# Nanobody replacements against an HPt domain-containing protein

The target is an HPt domain-containing protein from a Chloroflexota bacterium.

Target sequence: MYVFNISIRVLDNYILRVGILQSMDDFDVEEWAEMQTKYVTHIISEIPKIKAALNSKDYEGLRIFGHNIKGSGGMYGFDDVTDVGFKMESLAKAEDFNSLEAVVGELETIINAKNCK

Starting nanobody, numbered sequentially along the chain: QVQLQESGGGLVQAGGSLRLSCAASGYTSSIIAMGWYRQAPGKEREFVAAIPNGVSANYADSVKGRFTISRDNAKNTVYLQMNSLKPEDTAVYYCAAGGNNQPYRLYWGQGTQVTVSS

Predicted complex (target, then binder):
Amino acid sequence: MYVFNISIRVLDNYILRVGILQSMDDFDVEEWAEMQTKYVTHIISEIPKIKAALNSKDYEGLRIFGHNIKGSGGMYGFDDVTDVGFKMESLAKAEDFNSLEAVVGELETIINAKNCK
Amino acid sequence: QVQLQESGGGLVQAGGSLRLSCAASGYTSSIIAMGWYRQAPGKEREFVAAIPNGVSANYADSVKGRFTISRDNAKNTVYLQMNSLKPEDTAVYYCAAGGNNQPYRLYWGQGTQVTVSS
Repeated sequence: MYVFNISIRVLDNYILRVGILQSMDDFDVEEWAEMQTKYVTHIISEIPKIKAALNSKDYEGLRIFGHNIKGSGGMYGFDDVTDVGFKMESLAKAEDFNSLEAVVGELETIINAKNCK
Repeated sequence: QVQLQESGGGLVQAGGSLRLSCAASGYTSSIIAMGWYRQAPGKEREFVAAIPNGVSANYADSVKGRFTISRDNAKNTVYLQMNSLKPEDTAVYYCAAGGNNQPYRLYWGQGTQVTVSS
């Protein structure tokens, strides 16, 4: 997507702000937050599937999801998601149901705190 | 589909610099973030840097102050400027991209080798 062209045109309408050169930063921050929101919202939408996988003891499904959020958390600036992903992947390999139950709860807690519903 | 092609790897002495490039092609409009990962021999792939729109980059602690990620939207290309290189930076460097459909399932390039010697 050609983000800078859109941002430049919109930024010209905000010239009253202190530090006119900072107007690009405002749009870049907004676009960054939008991308982080897409990531958070997508993980929230997966929570029911993750809980179902836990309840059915689908350890391979939990391992894959853990692997993916471990790998992607840094991309979106969420080290806590990366950490939970690492725990989930490791515990799923070990088939440790009780610890996985706690980690799924941890994921739900941290991801809901990032969502402004 | 998104395809990622890395370039710019090679052999460099410790303290030197390299600049990696990653060109994206295909459905590039679906990309919401791009970044770099690396995998040293015998280690798991690890996060290095990410940039969603060219301004607010995120870096692993081990590379902060030495590496700079940037992008050229006109070329659908991201760059990793690596300065003050150390032997510990030796790895295959992979370009990665997050898509809007499942942002946690990254697209990956084939990788480019960076070797830092004393």

All structures and binding outcomes here are computed predictions, and none has been measured.

## G35S, V55I and S56Y

In the binder, G35 of CDR1 grazes target M75, while in CDR2, V55 rests on target D28 and S56 brushes target W32. Replacing all three reduces predicted binding, and the starting design remains the parent. The candidate has no reliable pose. Each replacement adds bulk, so crowding is possible, but none can be singled out.

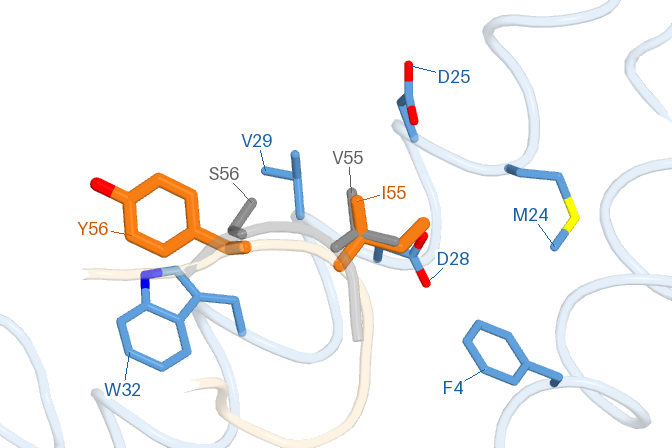
V55I and S56Y on the parent's pose near target D28 and W32, with old side chains gray, new ones orange and target residues blue. Throughout, dashed lines are the polar contacts of just the one model drawn; some don't hold up in repeat predictions, and the text doesn't count them.

## Q102S

Binder Q102, in CDR3, lies against target H42. With serine, predicted binding is essentially unchanged, and the parent stays. Serine only skims H42, and binder N101 loses its backbone hydrogen bond to that residue, suggesting that these contacts contribute little here.

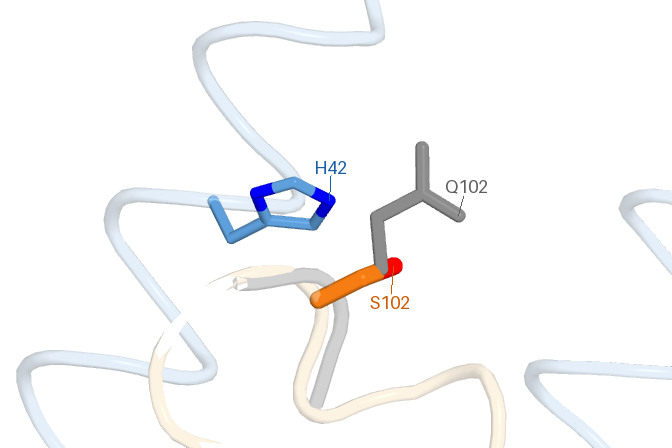
Q102S beside target H42.

## N53L

Binder N53, in CDR2, lightly touches target D28 and E31. The leucine candidate comes out behind in the prediction and is dropped. No dependable pose emerges, though a nonpolar side chain plausibly makes a poor neighbor for two carboxylates.

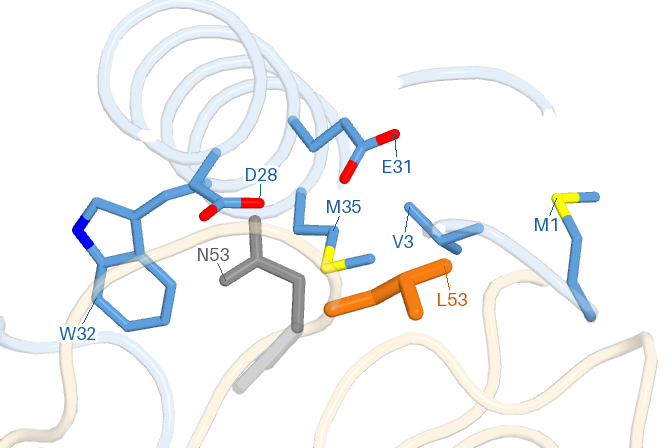
N53L on the parent's pose near target D28, E31 and W32.

## A33W

Binder A33, in CDR1, sits against target M75. Tryptophan makes the modelled interaction much weaker, so alanine stays. The candidate cannot be placed with confidence, probably because an indole ring overfills a space that suits a methyl group.

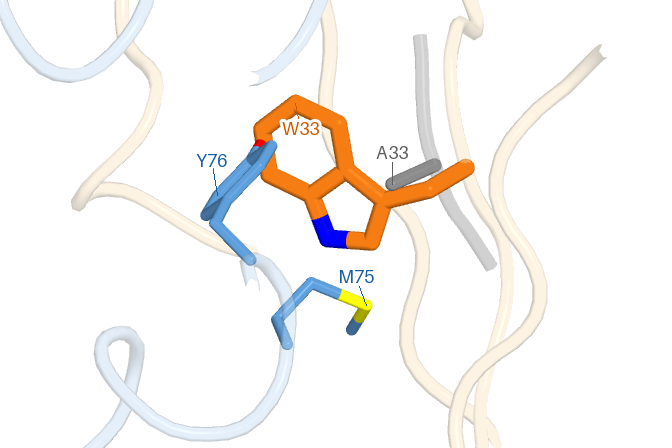
A33W on the parent's pose beside target M75 and Y76.

## P52G

Binder P52, in CDR2, packs against target W32 and M35. With glycine the modelled interface improves, and this candidate becomes the parent. Glycine hardly reaches either residue, but binder G54 gains a backbone hydrogen bond to target E31, and binder S56 settles against target D28. Removing proline's ring likely lets the loop fit this acidic patch more closely.

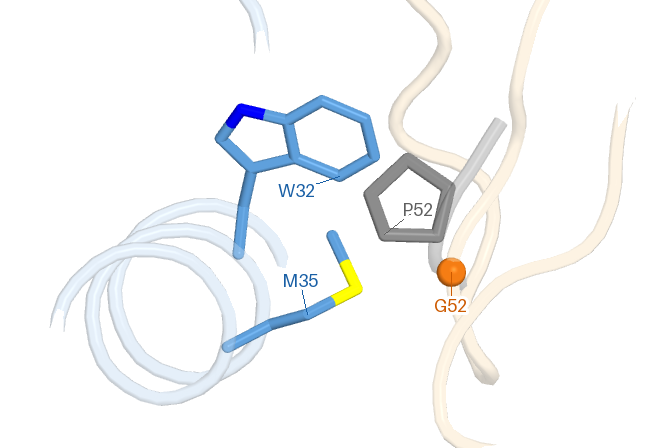
P52G beside target W32 and M35.

## G35M

Binder G35 makes only glancing contact with target M75. The methionine candidate is a far poorer predicted binder and is discarded. Like the earlier candidate containing G35S, it lacks a trustworthy pose. Target M75 may need the room that glycine leaves.

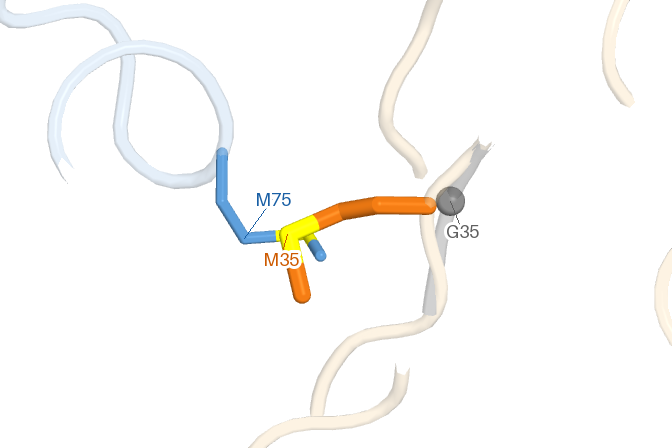
G35M on the parent's pose next to target M75.

## G54D, V55I and N58I

In the binder's CDR2, G54 hydrogen-bonds through its backbone to target E31, and V55 leans on target D28. Binder N58 contacts target W32 and hydrogen-bonds to the backbone of target G74. With all three replaced, the modelled interface deteriorates sharply, and the parent is kept.

Binder D54 puts a negative charge near target E31, I55 has no stable contact, and I58 keeps the W32 packing without the hydrogen bond. Binder S56 also leaves target D28. Charge repulsion and lost hydrogen bonding are both plausible causes, but their effects cannot be separated.

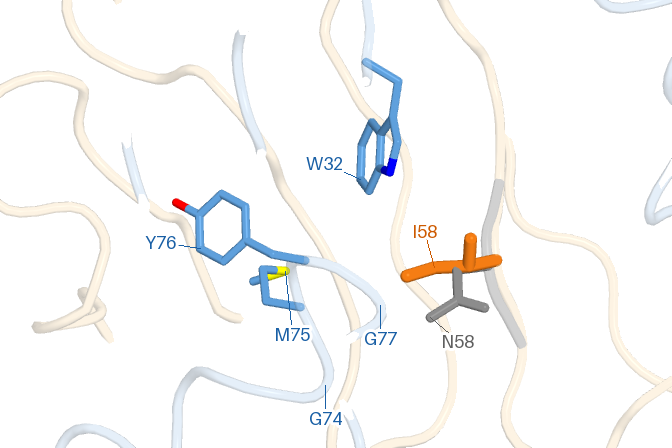
N58I near target W32 and G74, with the parent laid onto the candidate's pose.

## P103R

Binder P103, in CDR3, nestles against target Y39, H42 and Y76, with a backbone hydrogen bond to Y76. Arginine reduces predicted binding, so proline stays. The arginine merely brushes H42. Binder Y104 picks up target Y76, but other contacts disappear, including hydrogen bonds to target E31 and K38. A compact ring seems to suit this aromatic site better than a long, charged chain.

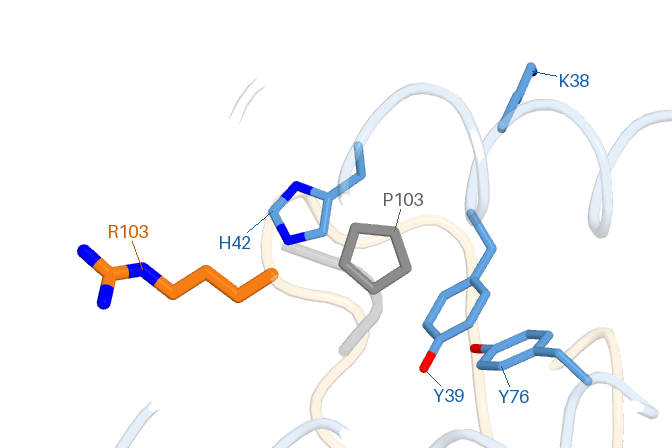
P103R among target K38, Y39, H42 and Y76.

## Y104R

Binder Y104, in CDR3, contacts target Y39, H42, E46, F65, N68 and I69. It also hydrogen-bonds to target E46 and, through its backbone, to target S72. The arginine candidate falls far behind in the prediction and is set aside, with no convincing pose. Arginine could in principle pair with E46, but probably cannot replace a ring that fills a partly hydrophobic pocket.

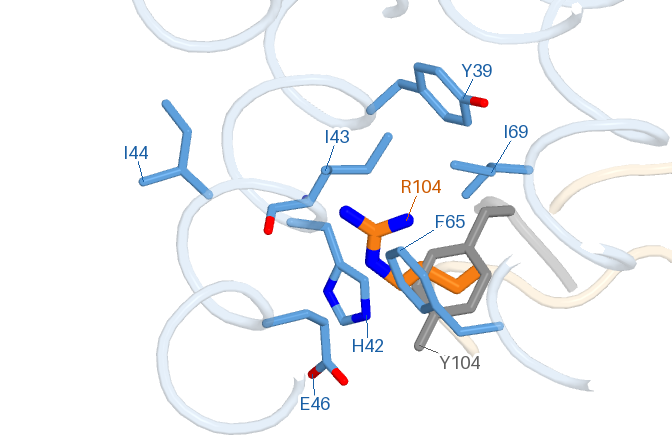
Y104R on the parent's pose among target Y39, H42, E46, F65 and I69.

## I32Y

In the current parent, binder I32 of CDR1 rests on target Y76. The modelled interaction gets weaker with tyrosine, which is not kept. Its ring contacts target M35 instead, while binder S56 loses target D28 and binder N100 loses its hydrogen bond to target K38. The larger side chain may nudge the neighboring loops out of place.

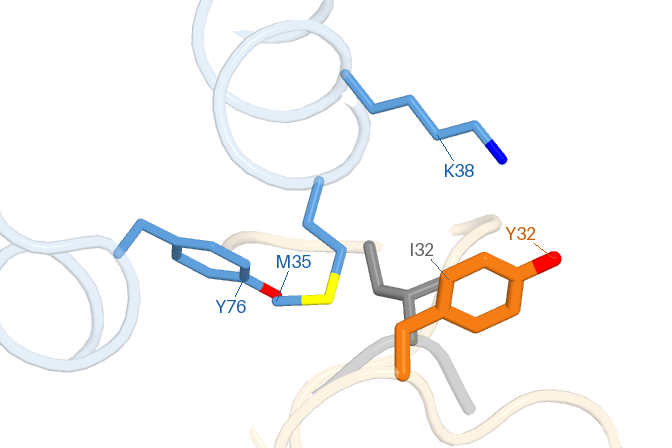
I32Y near target M35, K38 and Y76.

## I32L

Binder I32, still against target Y76, now becomes leucine. The candidate comes out about level in the prediction, leaving the parent in place. Leucine reaches target M35 and K38 as well as Y76. Either medium-sized aliphatic residue appears to fit, and extra contacts need not bring a predicted gain.

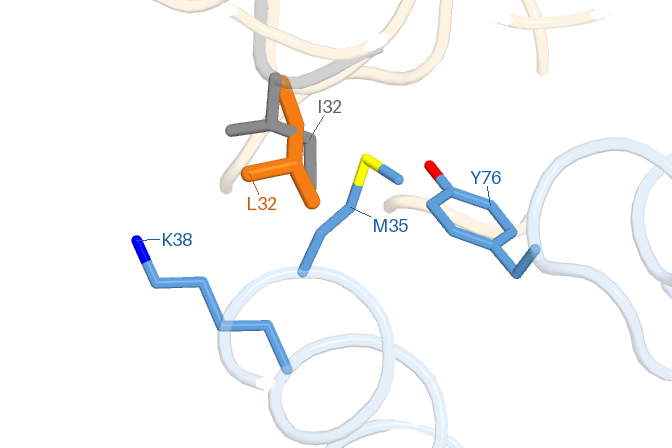
I32L near target M35, K38 and Y76.

## G52R

Binder G52 lies just within reach of target W32 and M35. Arginine gives a poorer predicted binder, so glycine remains. The new side chain packs against W32, but the pose shifts: binder G54 loses its bond to target E31, V55 leaves target D28, and S56 leaves target W32. As with proline, a side chain here seems to cost the loop its fit.

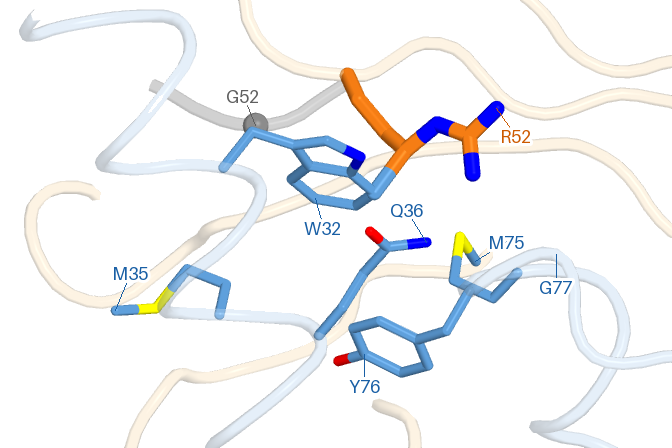
G52R near target W32, M35 and Y76.

## G54R

Binder G54 offers target E31 a backbone hydrogen bond. With arginine the modelled interaction gets stronger, making this the new parent. R54 keeps that bond, packs against E31 and forms a salt bridge with target D28. Binder V55 and S56 add backbone hydrogen bonds to E31, and S56 trades its packing on D28 for target F27. A positive charge likely helps secure the loop on this acidic surface.

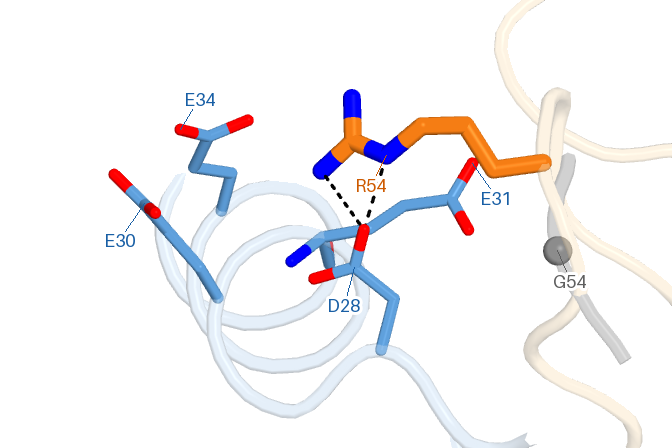
G54R facing target D28, E30, E31 and E34.

## R105P

Binder R105, in CDR3, scarcely meets target N68. Predicted binding is greatly reduced with proline, and arginine is retained. Proline contacts target S72 and M75, but the backbone hydrogen bonds from binder N101 to target H42 and from binder Y104 to target S72 are lost. Its constrained backbone probably distorts the loop beside Y104.

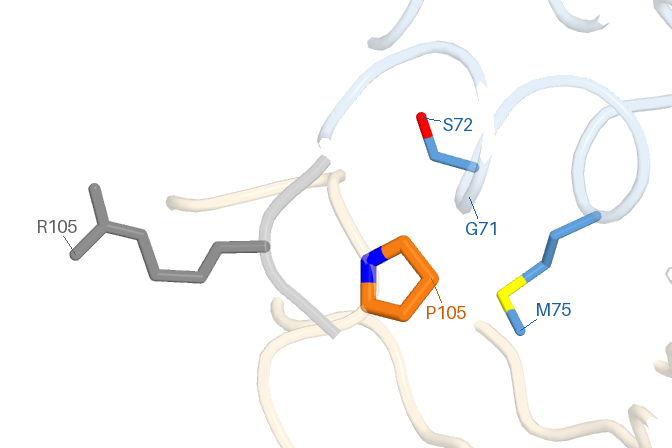
R105P near target G71, S72 and M75, with the parent laid onto the candidate's pose.

## I32L, V55R and N101D

Binder I32 now contacts target K38. Binder V55 lies against target D26, F27 and D28, with a backbone hydrogen bond to target E31, while binder N101 has one to target H42. This candidate comes out ahead in the prediction, and all three replacements carry forward.

Binder L32 contacts target M35, K38 and Y76. R55 and D101 keep their backbone bonds, although R55 gives up valine's packing. Binder S56 gains packing on target D28 and E31 but loses a hydrogen bond to D28's backbone, and binder N100 stops packing on target K38. Charge complementarity may help, but neither new charge forms a salt bridge. I32L alone was neutral earlier, and no single replacement can take the credit.

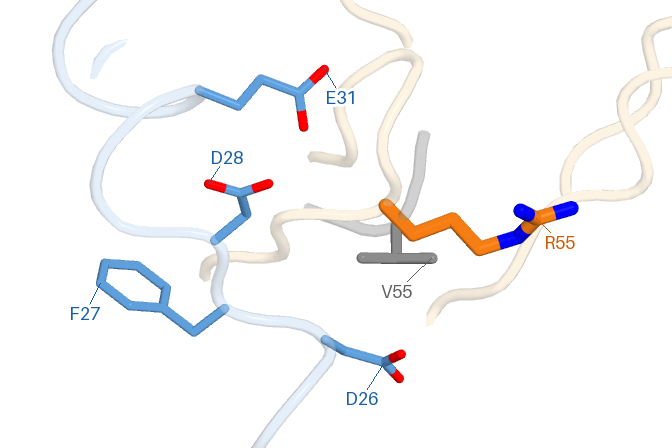
V55R near target D26, F27, D28 and E31.

## R54G

Binder R54 now forms salt bridges with target D28 and E34, besides packing on and hydrogen-bonding to target E31. Returning to glycine makes the modelled interface deteriorate severely, so the parent stands. Glycine retains only the backbone bond. Binder R55 and S56 lose their hydrogen bonds to E31, although S56 regains one to D28's backbone. This reversal supports the inference that R54 anchors the loop.

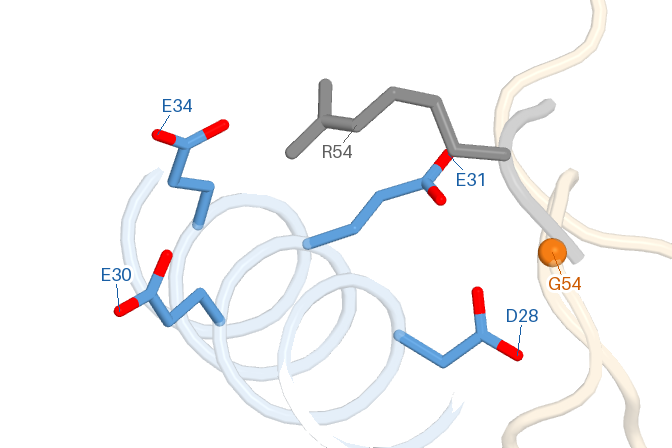
R54G facing target D28, E30, E31 and E34.

## P103I

Binder P103 still contacts target Y39, H42 and Y76, with its backbone bond to Y76. The isoleucine candidate is a poorer predicted binder and is not adopted. Isoleucine preserves these contacts and adds target K38, while binder R54 gains packing on target D28. However, binder L32 loses target Y76, S56 loses packing on target E31, and D101 loses its bond to target H42. Since arginine also fares worse, proline's shape and rigidity may help organize CDR3.

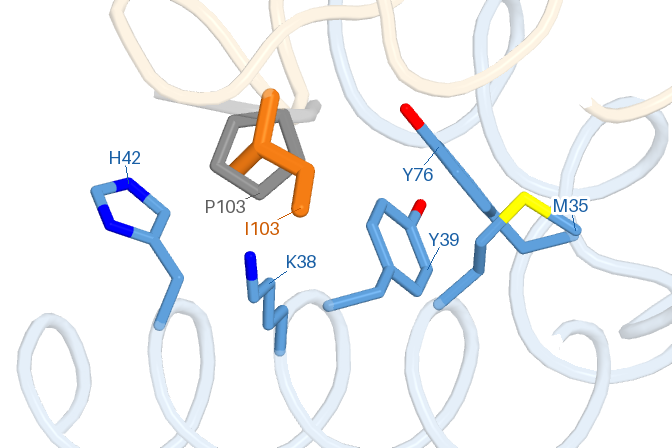
P103I among target K38, Y39, H42 and Y76.

## The final design

The best design carries I32L, P52G, G54R, V55R and N101D. It is a far better predicted binder than the start, although confidence in its modelled interface is only moderate.

Final sequence: QVQLQESGGGLVQAGGSLRLSCAASGYTSSILAMGWYRQAPGKEREFVAAIGNRRSANYADSVKGRFTISRDNAKNTVYLQMNSLKPEDTAVYYCAAGGNDQPYRLYWGQGTQVTVSS

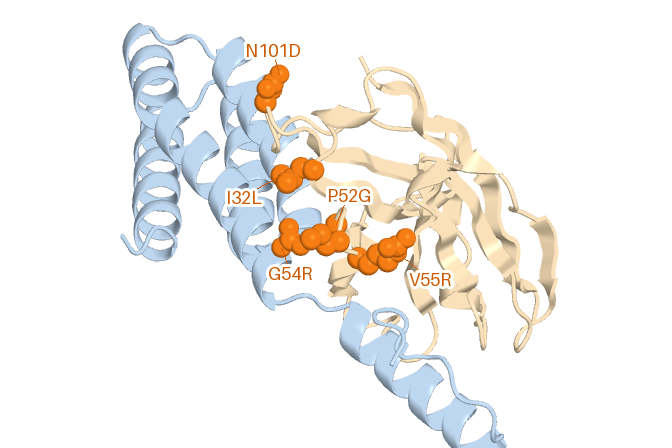
The final complex, with the target pale blue, the binder pale orange and side chains that differ from the start as orange spheres.

## What this target wants from a binder

At the acidic patch of target D28, E31 and E34, the predictions favor arginine at binder position 54 and glycine at 52, with the CDR2 backbone hydrogen-bonding to E31. They disfavor leucine at binder position 53, and an acidic residue at 54 is suspect, though tried only in combination.

Around target Y39, H42, F65 and Y76, they favor keeping binder P103 and the aromatic Y104, which also hydrogen-bonds to target E46. Proline at binder position 105 is best avoided, while 102 tolerates serine.

Near target M75, they favor the small binder residues A33 and G35 over bulky ones, with isoleucine or leucine rather than tyrosine at nearby position 32. Binder Y37, F47, A50 and L106 also surround M75, and binder E44 forms a salt bridge with target K70, but these positions remain untested.